# Designing a minibinder for the helices of GrpE

GrpE is the nucleotide exchange factor of the bacterial chaperone DnaK. Our target comes from Candidatus Kerfeldbacteria and may be just one domain of the protein. The site is a largely helical, hydrophobic surface edged with polar side chains.

Target sequence: MTYTMSTDDNKTSQDPFDPIADQPNDEADTRKTAKAKKKDELVTLKEQCAEYLGGWQRARADYDNLQRETTRRIGETIRHANEEFILELLPMADYFSYAFKGVPEEDRGSDWLTGIEHIQTNFMRIMESHGVTPIETVGQPFDPHVHEALEEVAGGESGIIAEEVAAGFKLNDKVIRIAKVKIYK

Starting binder, 71 residues: GPDQEFLIDAYREIRDLLEAGDEREARRVIREIERRFGVDVSEDVRGGPDEDRPYLEMLALFVKVLDRLFN

Modelled complex:
Amino acid sequence: MTYTMSTDDNKTSQDPFDPIADQPNDEADTRKTAKAKKKDELVTLKEQCAEYLGGWQRARADYDNLQRETTRRIGETIRHANEEFILELLPMADYFSYAFKGVPEEDRGSDWLTGIEHIQTNFMRIMESHGVTPIETVGQPFDPHVHEALEEVAGGESGIIAEEVAAGFKLNDKVIRIAKVKIYK
Amino acid sequence: GPDQEFLIDAYREIRDLLEAGDEREARRVIREIERRFGVDVSEDVRGGPDEDRPYLEMLALFVKVLDRLFN
């Protein structure tokens, strides 16, 4: 709500005691000059009101711009903090891999293993909702932009990834942890 | 944030306790975090082997807390 500068635009009535017009025009000239001076003052006040309105509009625009910039900076700060937090928790993905190691094939599908798989799925869902995706490995061609080859093994097509040693991840298409793999020679 | 720093420290503490074989203390820390964030992981790990249960509880705990914090 804009508060306009309050000026007394309700002028007092002119000349309730104005002298009789039979006198020399010195009073008429004085009244013409006073009326022109009042008109100049009104124009000046209107210009001052326009200046204040312009100042208020600029201040409002500056406030709006600051508010947008503040919101953008908060979003960037949250994203950066979440990246650091995600990087600290990524080793939990390794624990899921360890948990599945050595499970006999006949135990696959048991209620408790299904529960672990559900927990892993929820973990990955949360990571993916924040832009984290796993780097594909086994069966894929080796790509040095996203994979690091630790060892070459026999028994497959040369240059194809044979085994994932450590999971890799991207965050919003940026590699934040390279996948460590074994490749076929 | 202060919750994120607390959780990182808690994760490292539980991990270290479990690697040292101190399951009693690890479970105590897990329960403390459950109370702080209003979650319960006992049903998520029911039926699993007792020797893996503390690790499964840790995993379920952090998944639930992360879900609470980011959703």
């Amino acid at each position: 709500m804009t508060y306009t500068m309050s000026t007394d635009d309700n002028k007092t009535s002119q000349d309730p005691f104005d002298p009789i017009a039979d006198q020399p025009n010195d009073e008429a000239d004085t009244r013409k000059t006073a009326k022109a001076k009042k008109k100049d003052e009104l124009v000046t006040l209107k210009e001052q009101c326009a200046e204040y309105l312009g100042g208020w509009q600029r201040a409002r625009a500056d406030y709006d711009n600051l508010q947008r910039e503040t919101t953008r900076r908060i979003g960037e700060t949250i994203r950066h903090a979440n990246e650091e937090f995600i990087l600290e928790l990524l080793p939990m993905a390794d624990y899921f891999s360890y948990a599945f190691k050595g499970v006999p094939e006949e135990d696959r599908g048991s209620d408790w293993l299904t529960g672990i798989e559900h927990i892993q799925t929820n973990f990955m869902r949360i990571m993916e909702s924040h832009g984290v995706t796993p780097i594909e490995t086994v069966g894929q061609p080796f790509d040095p932009h996203v994979h690091e080859a630790l060892e070459e093994v026999a028994g497959g097509e040369s240059g194809i990834i044979a085994e994932e040693v450590a999971a890799g991840f991207k965050l919003n298409d940026k590699v934040i942890r390279i996948a460590k793999v074994k490749i076929y020679k | 944030g202060p919750d994120q720093e607390f959780l990182i420290d808690a994760y490292r503490e539980i991990r270290d306790l479990l690697e040292a074989g101190d399951e009693r203390e690890a479970r105590r820390v897990i329960r403390e975090i459950e109370r702080r964030f209003g979650v319960d992981v006992s049903e998520d790990v029911r039926g699993g082997p007792d020797e893996d249960r503390p690790y499964l509880e840790m995993l379920a705990l952090f998944v639930k807390v992360l879900d609470r914090l980011f959703n």

Every structure and binding outcome here is computed, and nothing has been measured. Each trial makes substitutions in the binder and compares the result with the best design so far.

## Helix 1 and helix 4

Do glutamine 4 to tryptophan and valine 63 to glutamine give better affinity? No, predicted affinity is far poorer, with no reliable pose. Gln4 originally hydrogen-bonds to the target's Asn82 and rests on Phe85, while Val63 sits against its Ile119, Asn122 and Phe123. Either added bulk at the edge or a polar group in that greasy patch could be responsible.

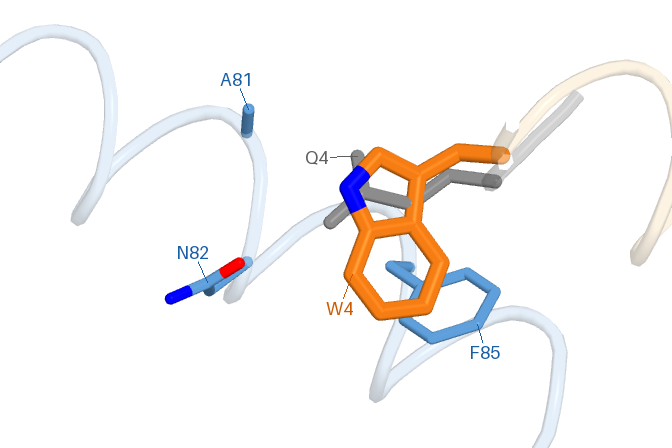
Glutamine 4 to tryptophan, laid onto the earlier pose near Asn82 and Phe85, with the old side chain gray, the new one orange and target residues blue. Only one of the repeated predictions is pictured each time, with dashes for its possible hydrogen bonds; the discussion ignores those that don't recur across predictions.

Suppose we make glutamine 4 to glutamate and arginine 46 to proline. Is this a poorer binder? Yes, far poorer in the prediction, and its placement is uncertain. Glutamate brings negative charge near an acidic stretch of the target, while proline constrains a loop that only grazes the target's Trp112. Both are plausible causes.

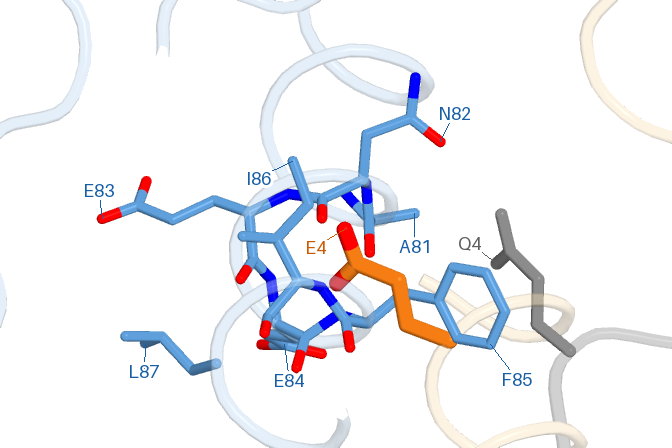
Glutamine 4 to glutamate, laid onto the earlier pose near Asn82, Glu84 and Phe85.

Do glycine 47 to alanine and tyrosine 55 to histidine help or harm? They harm predicted binding. Ala47, in the loop, trades a faint touch on the target's Trp112 for packing on Asp111. The smaller, more polar His55 barely reaches the target's Tyr95, which tyrosine packs against, and that may be the cost.

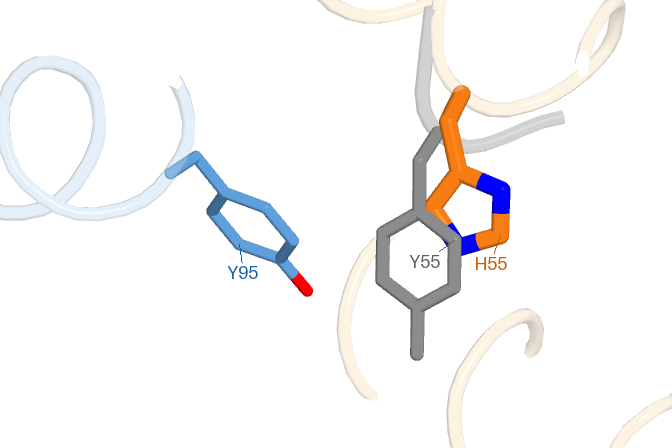
Tyrosine 55 to histidine, beside the target's Tyr95.

Do glutamine 4 to serine and leucine 59 to valine improve affinity? No, computed affinity is about equal. Serine keeps the hydrogen bond to the target's Asn82 but gives up Phe85. Valine, shorter yet still hydrophobic, retains leucine's contacts with the target's Met92, Tyr95 and Phe96.

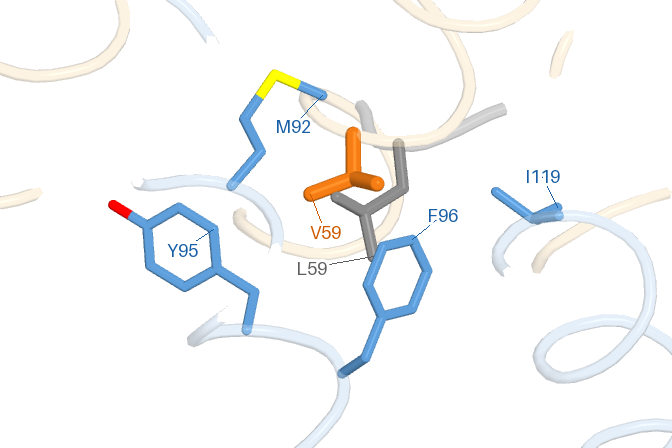
Leucine 59 to valine, among the target's Met92, Tyr95 and Phe96.

Would isoleucine 8 to leucine and leucine 56 to tyrosine make a poorer binder? No, a better one by prediction, and both carry forward. Leu8 keeps the same target partners, Phe85 and Glu88. Where Leu56 meets only the target's Ile116, tyrosine also reaches Ala99 and Trp112. That wider coverage may explain the gain, though neither substitution is tested alone.

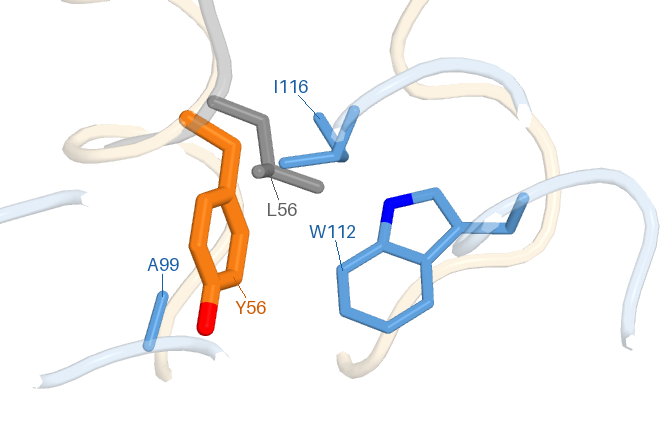
Leucine 56 to tyrosine, with the target's Ala99, Trp112 and Ile116.

## Around the target's Met92 and Tyr95

Does leucine 59 to glutamine help or harm? It harms modelled binding. The pose shifts: Gln59 leaves the target's Met92, Tyr95 and Phe96 for its Cys49 and Tyr52, and the binder's Tyr56 loses the target's Ala99. The original patch probably offers an amide too little to compensate for shedding water.

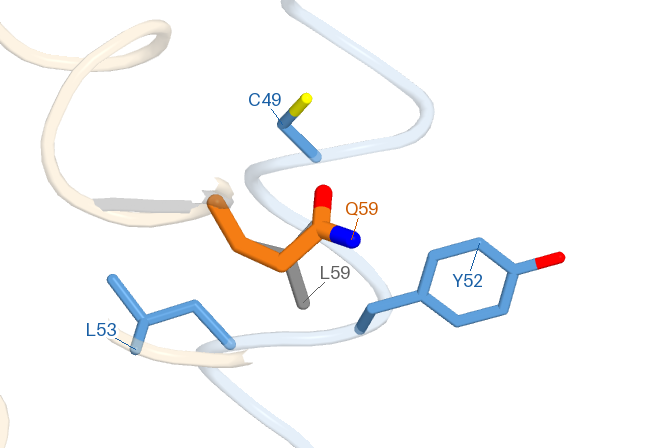
Leucine 59 to glutamine, with the old binder laid onto the new pose near Cys49 and Tyr52.

Do valine 45 to alanine and phenylalanine 62 to glutamate raise affinity? No, the expected affinity is much poorer, and no dependable pose emerges. Val45, in helix 3, only brushes the target's Ile116, but Phe62 lies against its Met92. Burying a charge there is a likely problem, although alanine could also loosen the binder's fold.

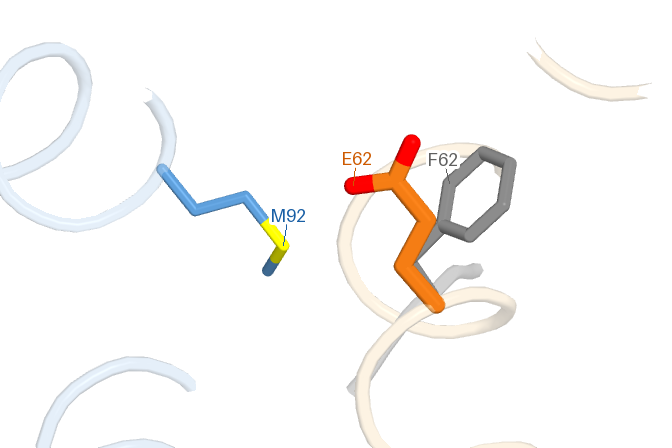
Phenylalanine 62 to glutamate, with the target's Met92.

Suppose we make tyrosine 55 to leucine. Is this a poorer binder? No, it is predicted to be far better, and it becomes the best design so far. Leucine keeps the target's Tyr95 and adds Tyr98. The binder's Tyr11, Val63 and Phe70 gain the target's Tyr95, Phe96 and Ile86 respectively, though Tyr56 loses Ile116. A compact, nonpolar side chain seems to let the whole face settle more snugly.

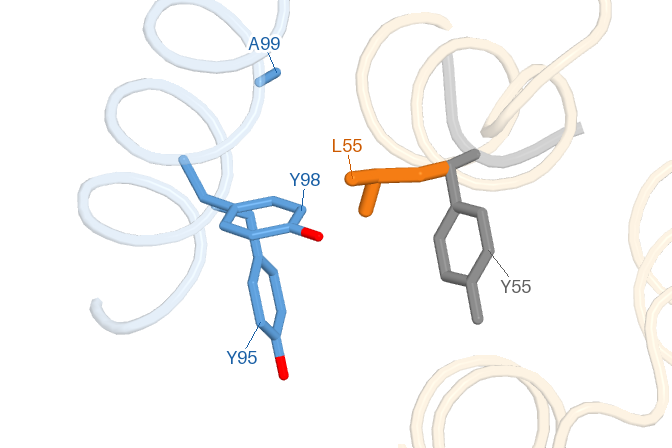
Tyrosine 55 to leucine, near the target's Tyr95, Tyr98 and Ala99.

## The rim of the interface

Does aspartate 44 to phenylalanine help or harm? Neither, really, according to the prediction. Both side chains reach from helix 3 to the target's Ile119, and the ring finds no new partner. Aspartate stays.

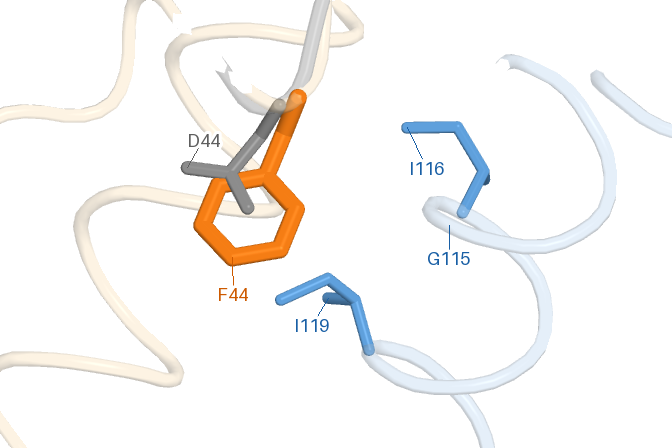
Aspartate 44 to phenylalanine, near the target's Ile116 and Ile119.

Does glutamine 4 to arginine, together with aspartate 44 to phenylalanine, give better affinity? No, predicted affinity is poorer. Phe44 again meets the target's Ile119, and since it is neutral alone, suspicion falls on arginine. Yet Arg4 keeps both the hydrogen bond to the target's Asn82 and the packing on Phe85, so the contacts leave the drop unexplained.

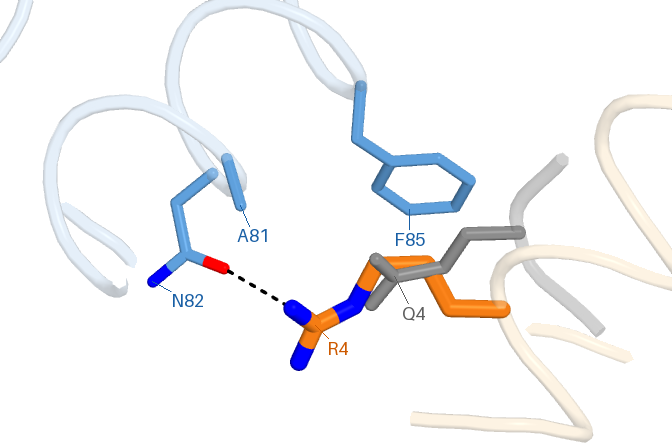
Glutamine 4 to arginine, beside the target's Asn82 and Phe85.

Would aspartate 67 to asparagine and asparagine 71 to glutamine weaken binding? No, computed binding is about as good as before. Asn67 gives up the salt bridge to the target's Arg125 and just skims Ile126, while position 71 loses its faint touch on both. The bridge may contribute little, as is common where water competes for the charges.

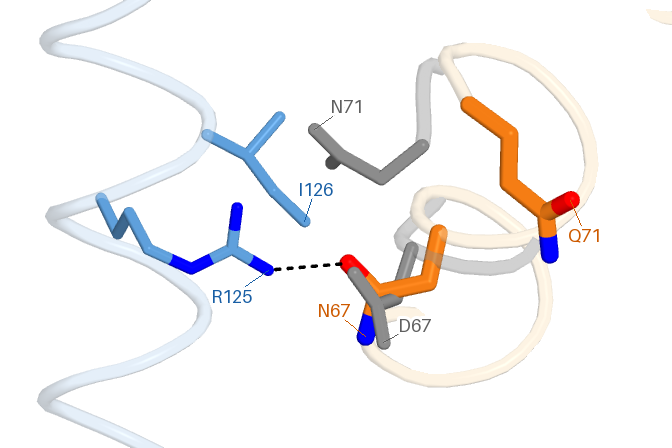
Aspartate 67 to asparagine and asparagine 71 to glutamine, near the target's Arg125 and Ile126.

## The middle of helix 4 and its neighbors

Do methionine 58 to phenylalanine and phenylalanine 62 to methionine help or harm? They help predicted binding, and both are kept. Phe58 puts a ring on the target's Tyr95, where methionine sat, and flexible Met62 adds the target's Leu89 to Met92. The binder's Arg15 gains Tyr95, and Leu55 trades it for Ala99, while Leu7 and Leu59 slip off the target's Phe85 and Met92 respectively. The credit belongs to the pair.

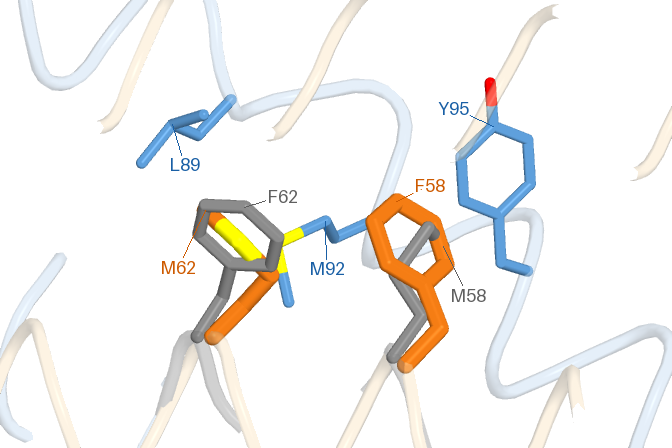
Methionine 58 to phenylalanine and phenylalanine 62 to methionine, with the target's Leu89, Met92 and Tyr95.

Do leucine 7 to phenylalanine and aspartate 44 to phenylalanine improve affinity? No, modelled affinity is poorer. Phe44 stays on the target's Ile119. Leu7 hardly meets the target's Phe85, whereas Phe7 packs on it and on Leu89. But the binder's Tyr11 and Met62 both lose Leu89, suggesting that the new ring displaces useful neighbors.

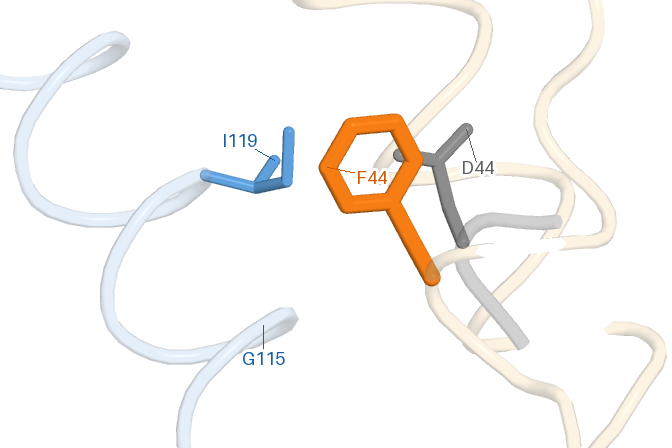
Aspartate 44 to phenylalanine, near the target's Gly115 and Ile119.

Suppose we make arginine 46 to tyrosine and valine 63 to tryptophan. Is this a poorer binder? Yes, much poorer by prediction. Position 46 still only grazes the target's Trp112. Trp63 holds the target's Ile119 and Asn122 but loses Phe96 and Phe123, and contacts rearrange along helices 1 and 4. Tryptophan is probably too large for the space valine fills.

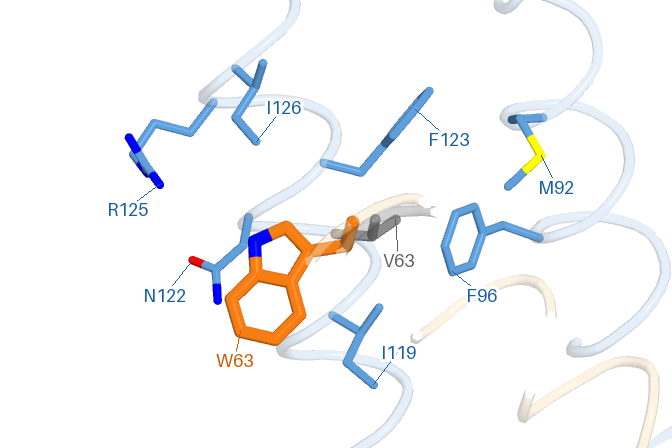
Valine 63 to tryptophan, with the target's Phe96, Ile119, Asn122 and Phe123.

## From the target's Phe85 to its Trp112

Do arginine 12 to methionine and leucine 66 to arginine help or harm? They greatly harm predicted binding, leaving no trustworthy pose. Methionine cannot form Arg12's salt bridge with the target's Glu88, and arginine puts a charge where Leu66 nestles among its Phe85, Leu89 and Phe123. Either change could be costly.

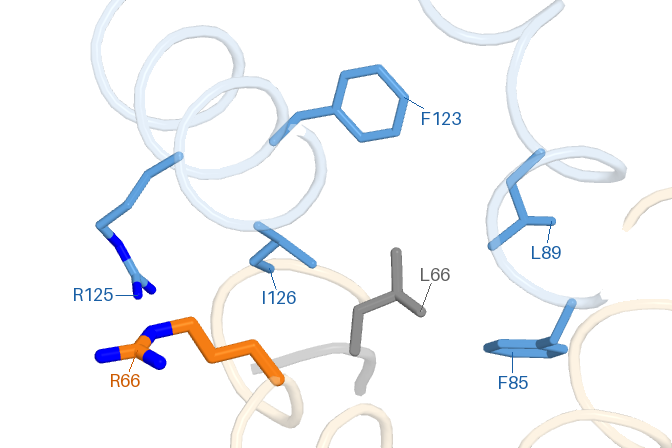
Leucine 66 to arginine, laid onto the earlier pose near Phe85, Leu89 and Phe123.

Do leucine 8 to tyrosine and phenylalanine 58 to isoleucine give better affinity? No, computed affinity is far poorer, and the pose is unresolved. Tyrosine may crowd the target's Phe85 and Glu88, where leucine fits, and branched isoleucine may cover its Tyr95 less well than phenylalanine does.

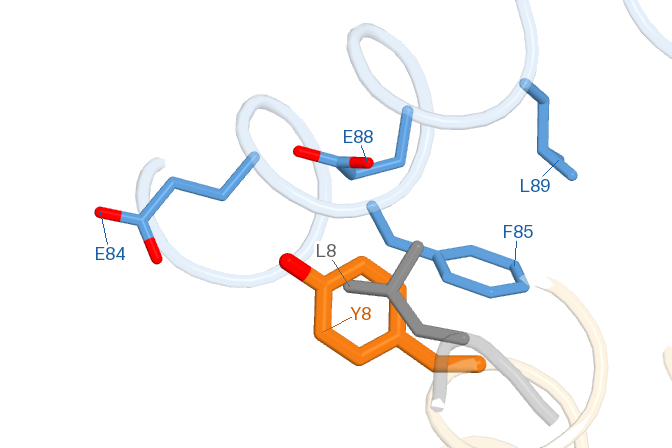
Leucine 8 to tyrosine, near the target's Phe85 and Glu88.

Would leucine 7 to glycine and leucine 8 to proline make a poorer binder? Yes, a far poorer one is predicted. Position 7 remains marginal, and Pro8 keeps the target's Phe85 but loses Glu88. The binder's Gln4 also comes off Phe85, and Tyr11 swaps the target's Tyr95 for a hydrogen bond to Glu88's backbone. Glycine and proline both tend to destabilize helices, so helix 1 may be fraying.

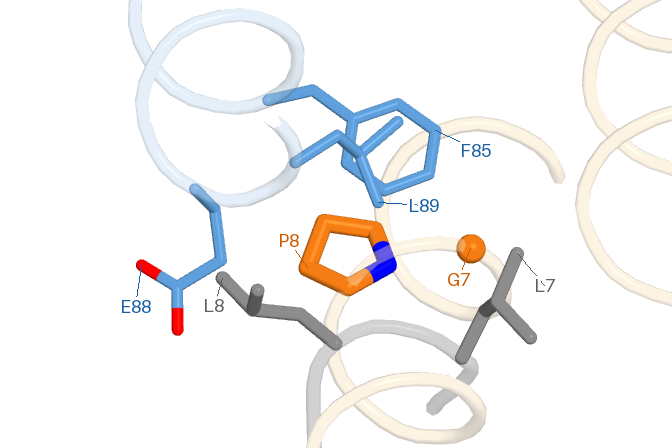
Leucine 7 to glycine and leucine 8 to proline, near the target's Phe85, Glu88 and Leu89.

Do leucine 7 to valine and tyrosine 56 to methionine help or harm? Neither, really: expected binding is about the same. Val7 packs more fully on the target's Phe85. Met56 covers the target's Ala99, Trp112 and Ile116, as tyrosine does in the best design so far, but lacks its hydrogen bond to Ala99's backbone. Coverage may matter more than that bond.

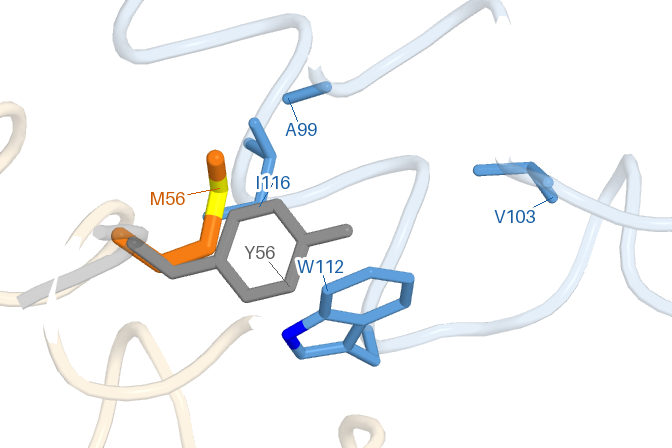
Tyrosine 56 to methionine, with the target's Ala99, Trp112 and Ile116.

## What this surface asks of a binder

The best design overall combines isoleucine 8 to leucine, tyrosine 55 to leucine, leucine 56 to tyrosine, methionine 58 to phenylalanine and phenylalanine 62 to methionine. It is predicted to bind far better than the starting design, with a confidently modelled interface.

Final sequence: GPDQEFLLDAYREIRDLLEAGDEREARRVIREIERRFGVDVSEDVRGGPDEDRPLYEFLALMVKVLDRLFN

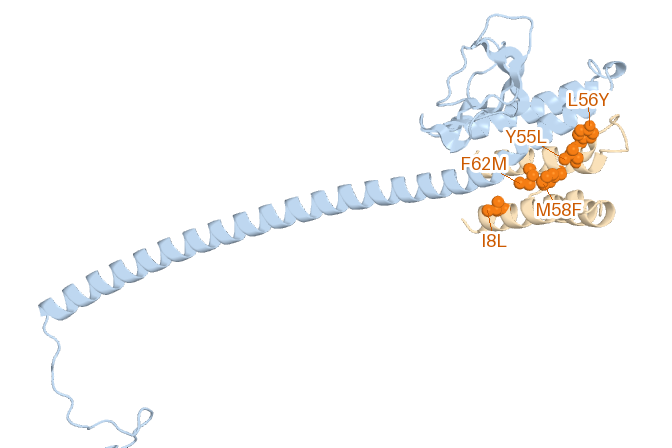
The final complex, with the target pale blue, the binder pale orange and the side chains that differ from the start as orange spheres.

The predictions favor a continuous hydrophobic face on the binder's helix 4. Leucine at 55, beside the target's Tyr98 and Ala99, gives the clearest single gain, and a long side chain at 56 reaches its Trp112. Phe58 and Met62 work as a pair over the target's Tyr95, Met92 and Leu89. Positions 59, 63 and 66 appear to need modestly sized aliphatic side chains, with Phe70 covering the target's Phe85 and His130.

On helix 1, the favored design keeps a neutral hydrogen-bonding residue at 4, leucine at 8, Tyr11 on the hydrophobic patch and Arg12 opposite the target's Glu88. Positions 44, 67 and 71 look more forgiving.

The predictions argue against polar or charged groups in the hydrophobic center, oversized rings at 7, 8 or 63, and helix breakers in helix 1, though most of that evidence comes from paired substitutions.